A leucine sits in a loop of Ilyobacter thioredoxin, just past a lysine-rich helix, offering a greasy side chain in a largely charged neighborhood. This protein is our target, and we follow a 72-residue minibinder as it changes against it. Structures and outcomes here are computed, not measured: every effect on binding reflects how a predictive model rates the interface.

Target sequence: MIQLEKDTFEEKVLENKGLVLVDFWSDKCEDCKALLPHVEELSEEFGDKIKFTKFNTIGAMKVAIKQKVLGLPTVAIYKDGEKIYELVKENATKENIKKMINEVL

Starting binder: GEEEERIVREFEAEIRRALRTFSERRAFEIMYRELVRLAERVPSERTISRLNSVFTRFFPDAASSAVRVRRR

The predicted pose of the binder on its target:
Amino acid sequence: MIQLEKDTFEEKVLENKGLVLVDFWSDKCEDCKALLPHVEELSEEFGDKIKFTKFNTIGAMKVAIKQKVLGLPTVAIYKDGEKIYELVKENATKENIKKMINEVL
Amino acid sequence: GEEEERIVREFEAEIRRALRTFSERRAFEIMYRELVRLAERVPSERTISRLNSVFTRFFPDAASSAVRVRRR
Repeated sequence: MIQLEKDTFEEKVLENKGLVLVDFWSDKCEDCKALLPHVEELSEEFGDKIKFTKFNTIGAMKVAIKQKVLGLPTVAIYKDGEKIYELVKENATKENIKKMINEVL
Repeated sequence: GEEEERIVREFEAEIRRALRTFSERRAFEIMYRELVRLAERVPSERTISRLNSVFTRFFPDAASSAVRVRRR
């Protein structure tokens, strides 16, 4: 799973002409950290169909706010550079993420 | 610093005024736009994080969702 930086987010997500999943997380977010290994498991199952990425919002809150990522965890799917689906906080479960993936494939 | 504390305090006061004046949805739209504007101008990531925390305290439902954002 690719770790995005604030200066590569635009190139790797917004300028990508395909399906990209972004796991927005923070070192200060316990639920986010608990979710990361589950998203990694999904990346092994679906990684040939969707590009899996993660984005740490520490030091990059401007980028997160501009993407309307206001709460954590947030798992979002972008298609052709546009966010088309997101799961936020208690809704960002492994089960819901898998359902979201299957809806956009 | 003193300037950053004032920015956070004034932002919270603006949210409270917007919620007294407009519907919750309208207040959210106005104050989200202000949050973006401040995040672009304020140099401190700590202060930007504090602004976001204040915002989500007043708009908790908007920060917790499971939605399709756009149709394809």

That leucine is the target's L70. The binder's second and third helices cover it and the target's G59–K68 stretch, while the binder's tail pairs with the target strand around I84–V88. Each candidate makes substitutions in the baseline, the best design so far.

## Candidate 1: positions 45, 63 and 66

With E45->R, A63->M and A66->M, the binder ranks far lower. Originally, its E45 hydrogen-bonds to the backbone of target M61, A63 grazes target L70, and A66 rests against target N91. The model cannot place the variant reliably, so no single substitution can be blamed.

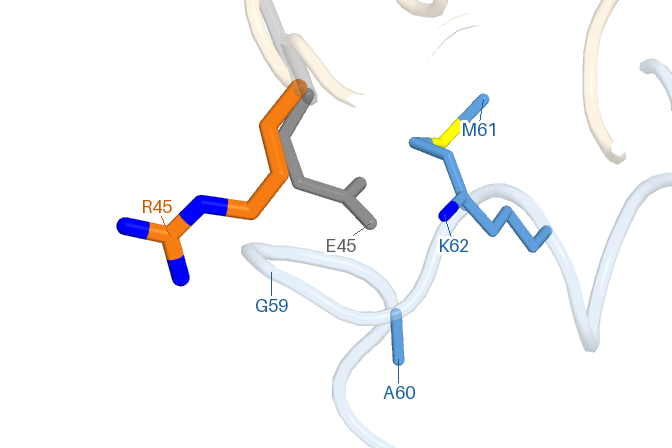
E45->R laid onto the earlier pose near target G59–K62, with the old side chain gray, the new one orange and target residues blue. Each close-up shows one of several predicted models, with close polar atoms joined by dashes; some don't hold up in repeat predictions, and the text doesn't count them.

## Candidate 2: positions 32, 40, 68 and 70

Y32->F, E40->N, R68->L and R70->A together rank much worse. They remove the groups behind binder Y32's hydrogen bond to the target I65 backbone and the salt bridges to target K66 and E103. Those losses may add up, but there is no dependable pose to check.

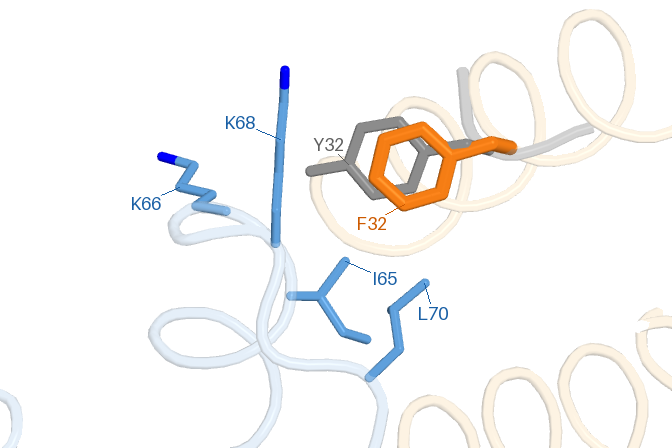
Y32->F beside target I65, K66, K68 and L70.

## Candidate 3: positions 48, 56 and 67

The combination of I48->L, T56->V and V67->R ranks higher and becomes the baseline. Where isoleucine only brushed the target, binder L48 settles against target M61 and K62. Binder V56 keeps the contact with target L70, and R67 keeps the backbone pairing with target E86. Binder E40 also gains a salt bridge to target K62. Snugger nonpolar contact may help, though the credit can't be divided.

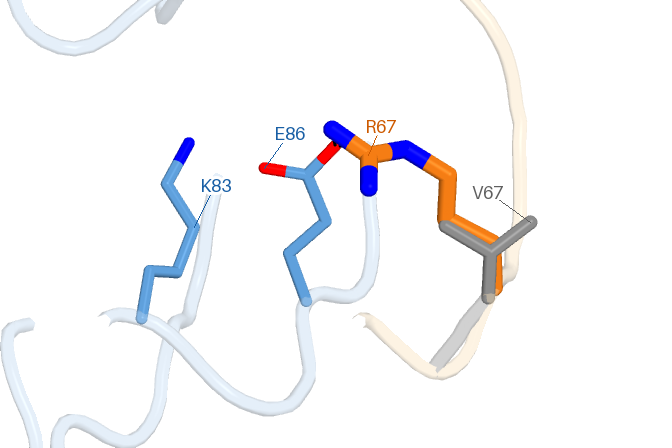
V67->R near target K83 and E86.

## Candidate 4: position 45

E45->D ranks better and is carried forward. The binder's glutamate hydrogen-bonded to the backbone of target A60 and M61, and the aspartate reaches G59 as well. Here a target loop runs into a helix, a setting that typically leaves backbone NH groups exposed. The shorter, less flexible acid probably caps them more neatly.

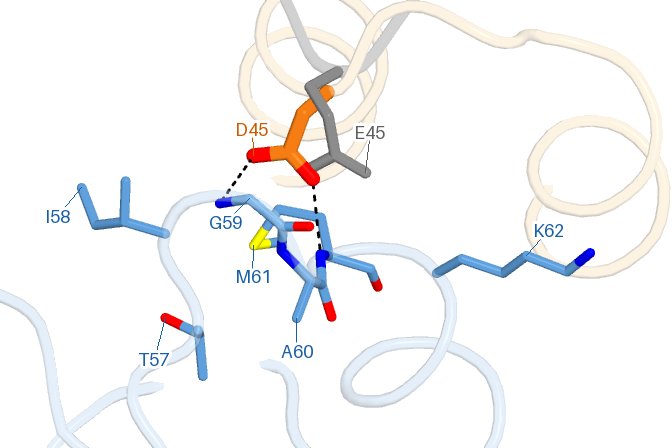
E45->D alongside target T57–K62.

## Candidate 5: positions 48, 52, 56 and 66

The ranking falls far lower with L48->D, N52->W, V56->W and A66->K, and no trustworthy pose emerges. In the baseline, binder L48, N52 and V56 fit against the patch around target M61 and L70. An acid and two bulky rings could plausibly disrupt that fit, but their effects are tangled with the new lysine's.

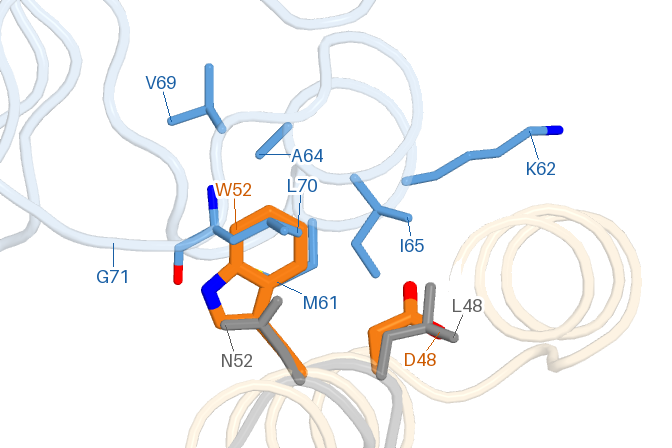
N52->W and L48->D laid onto the earlier pose near target M61, K62, I65 and L70.

## Candidate 6: position 40

E40->D ranks about the same, so the baseline stays. The shorter acid still forms salt bridges with target K62 and K66, whose flexible side chains can presumably adjust to either length.

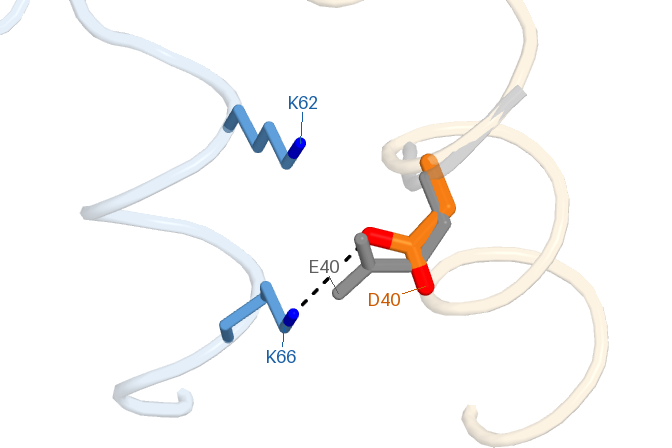
E40->D facing target K62 and K66.

## Candidate 7: position 64

S64->R leaves the ranking essentially unchanged and isn't kept. The binder's hydrogen bond to target E90 becomes a salt bridge. That sounds like an upgrade, but the cost of shedding water and pinning down a long side chain may cancel the benefit.

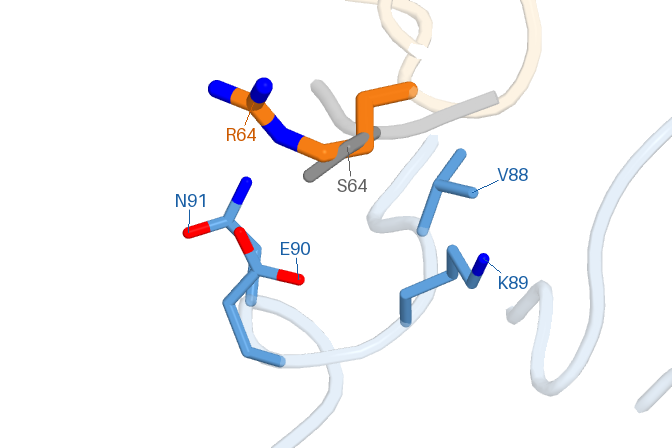
S64->R beside target V88, K89, E90 and N91.

## Candidate 8: position 32

Y32->R ranks worse. The binder's tyrosine hydrogen-bonded to the backbone of target I65 and K68 while lying against K68 and L70. Arginine still touches L70, but gives up those bonds and puts a positive charge near K68, both likely costs. Nearby, binder F28 loses contact with target K68 and L70.

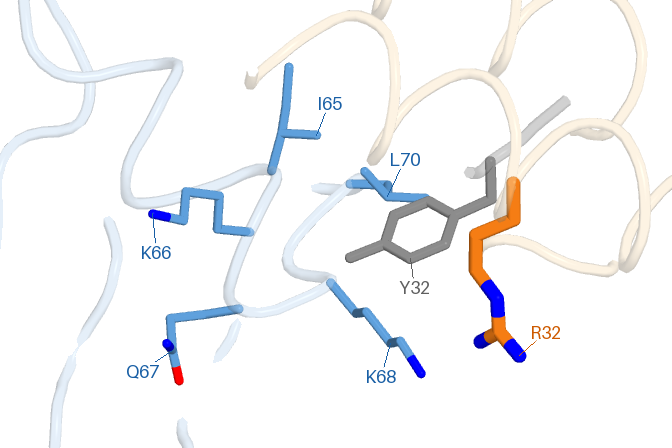
Y32->R near target I65–K68 and L70.

## Candidate 9: position 45

With D45->V, the design ranks far lower. Valine's side chain cannot hydrogen-bond, so the bonds to the target's G59–M61 backbone vanish, leaving only a faint touch on M61. So large a drop from one substitution suggests that the aspartate is an anchor.

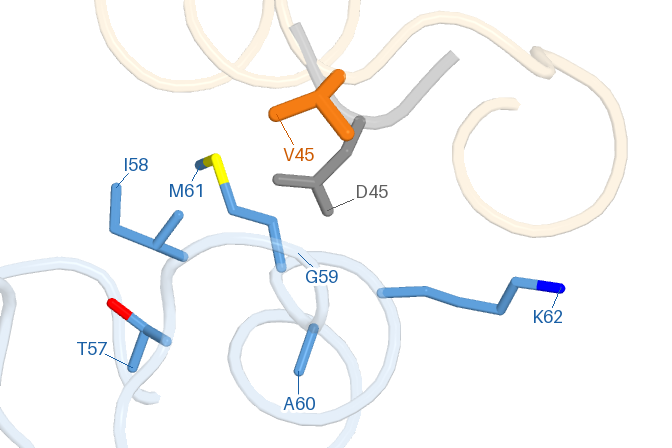
D45->V alongside target T57–K62.

## Candidate 10: position 39

A39->I ranks lower. Like alanine, isoleucine meets target K62 and I65, and its backbone adds a hydrogen bond to K62. Farther along the helix, however, binder F28 and Y32 both lose contact with target L70. The extra bulk may be nudging the helix out of place.

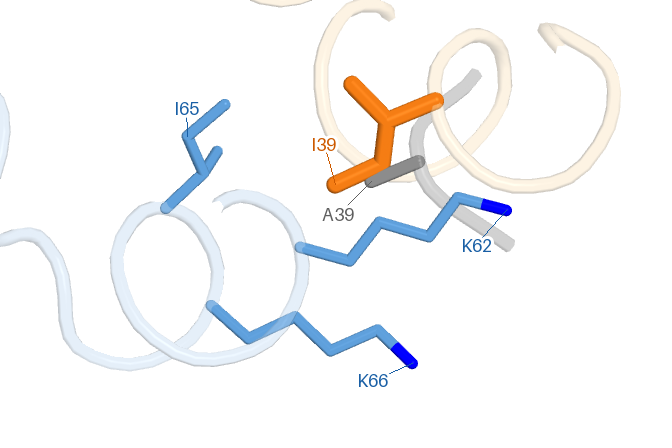
A39->I against target K62, I65 and K66.

## Candidate 11: positions 39, 66, 67 and 71

Taken together, A39->S, A66->L, R67->E and R71->K rank worse. Binder S39 and L66 keep their predecessors' contacts, while K71 no longer rests on target I84. In the baseline, binder R67 pairs with target E86 through both its backbone and a salt bridge. Glutamate loses both and sets acid beside acid, making it a plausible but unproven culprit.

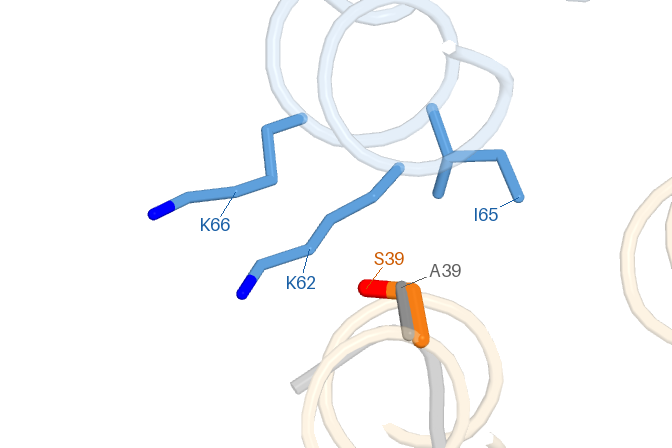
A39->S against target K62, I65 and K66.

## Candidate 12: positions 40, 45 and 72

A candidate carrying E40->Q, D45->I and R72->G ranks much lower, and its placement is uncertain. It removes the charge facing target K62 and K66 and the acid that grips the target's G59–M61 backbone; binder R72 had hardly any contact. The valine result makes position 45 the leading suspect.

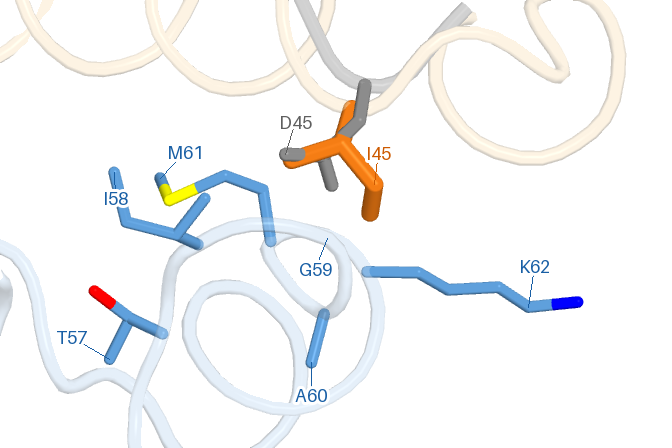
D45->I laid onto the earlier pose near target T57–K62.

## Candidate 13: position 65

S65->A ranks level with the baseline and is set aside. The binder's serine made backbone hydrogen bonds to target V88 and N91, whereas alanine only skims them. The contacts don't explain why this costs so little.

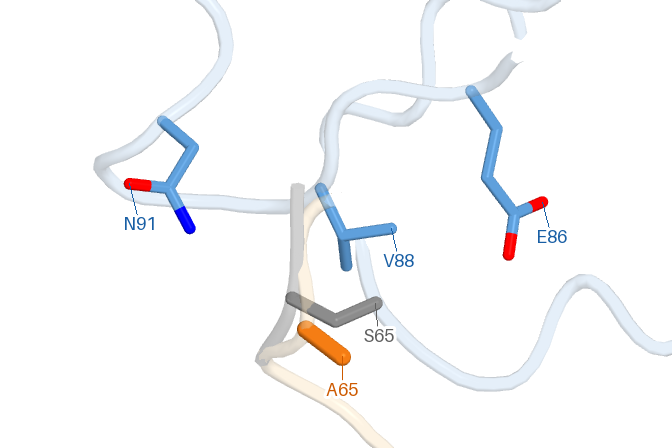
S65->A near target E86, V88 and N91.

## Candidate 14: position 52

The ranking holds steady with N52->A, and the baseline stands. The binder's asparagine touched target M61 and hydrogen-bonded to the L70 backbone, while alanine scarcely reaches either. Perhaps that bond only repays the cost of pulling asparagine out of water.

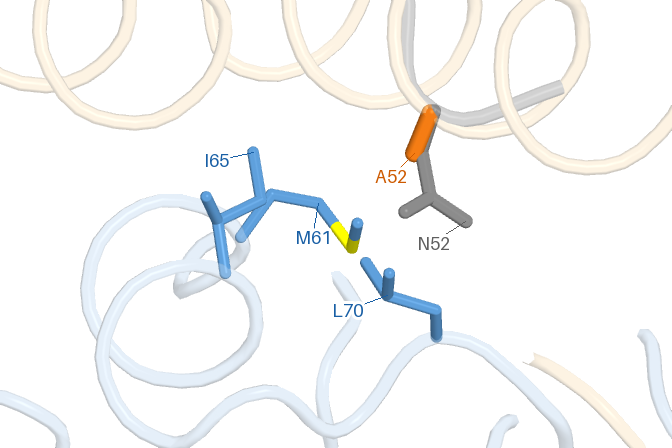
N52->A near target M61, I65 and L70.

## Candidate 15: positions 40, 63, 69 and 71

E40->N, A63->V, V69->F and R71->N rank better as a set, giving a new baseline. Binder V63 now nestles against target L70, and F69 lies along target K83–E86, keeping valine's backbone pairing with I84. Binder N71 makes no lasting contact, but the arginine's positive charge near target K79 is gone.

Binder N40 trades its salt bridges for a hydrogen bond to target K66, and binder E29 gains a salt bridge to target K68. No one substitution can claim the gain, though an acid at 40 is evidently dispensable in this setting.

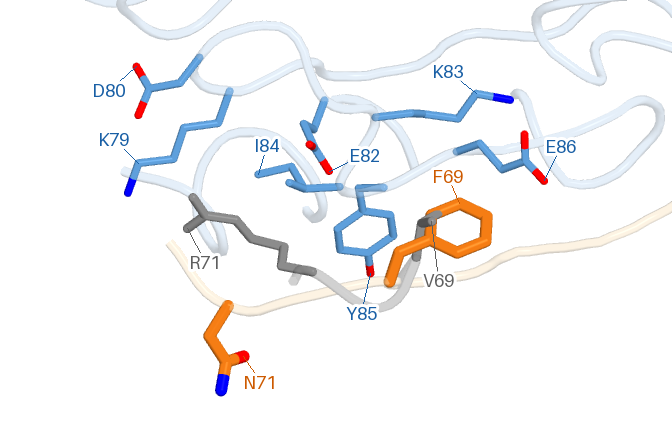
V69->F and R71->N near target K79, D80 and E82–E86.

## Candidate 16: position 32

Y32->W ranks lower. Tryptophan still touches target K68 and L70 and hydrogen-bonds to the I65 backbone, but it loses tyrosine's bond to the K68 backbone and leans toward K66. Tyrosine's hydroxyl, which can both donate and accept, seems better matched to this spot.

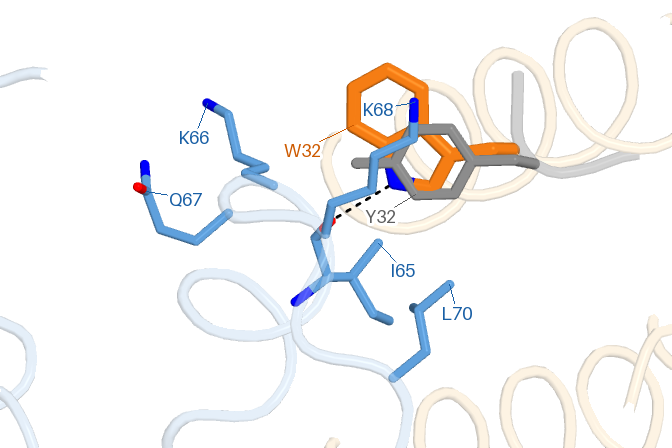
Y32->W near target I65–K68 and L70.

## Candidate 17: position 69

F69->M earns a similar rank and isn't adopted. Methionine preserves the backbone pairing with target I84, although the contact with target Y85 disappears, as does binder R68's salt bridge to target E103. An aromatic ring appears optional here.

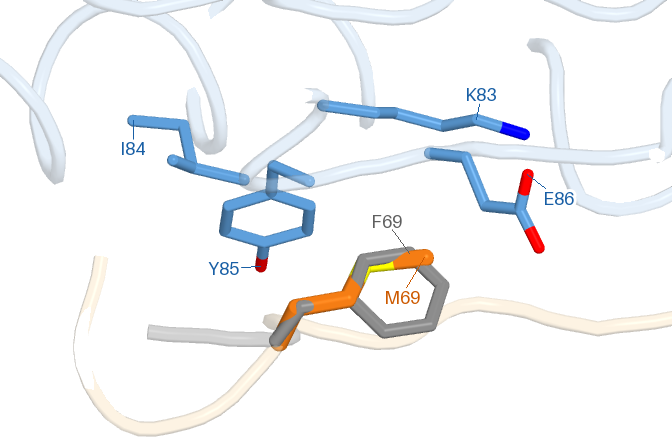
F69->M along target K83–E86.

## The resulting design

Candidate 15 is the best overall, ranking far higher than the start with a confidently predicted interface. It carries E40->N, E45->D, I48->L, T56->V, A63->V, V67->R, V69->F and R71->N.

Final binder: GEEEERIVREFEAEIRRALRTFSERRAFEIMYRELVRLANRVPSDRTLSRLNSVFVRFFPDAVSSARRFRNR

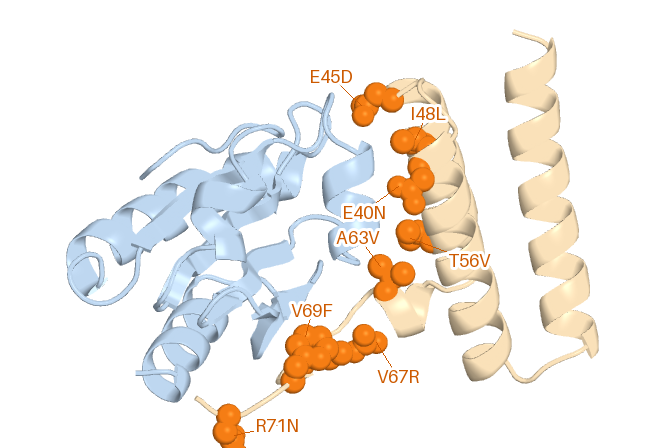
The final complex, with the target pale blue, the binder pale orange and side chains that differ from the start as orange spheres.

## What this target wants

The predictions most clearly favor a short acid at binder position 45 for the target's G59–M61 backbone, and tyrosine at 32 for the backbone of target I65 and K68. They also prefer alanine to isoleucine at 39, where the binder meets target K62 and I65.

The best design covers target M61 with L48, and target L70 with Y32, F55, V56 and V63. Its tail pairs with the target strand, offering R67 to target E86 and a nonpolar side chain at 69 to target K83–E86. Support for these choices is less direct, since most were present from the start or arrived in groups. Binder positions 40, 52, 64 and 65 allow some latitude.

For predicted binding, avoid a nonpolar side chain at 45, arginine or tryptophan at 32, and extra bulk at 39. On weaker evidence, keep acids away from target E86, and avoid crowding the M61–L70 patch with charge and large rings.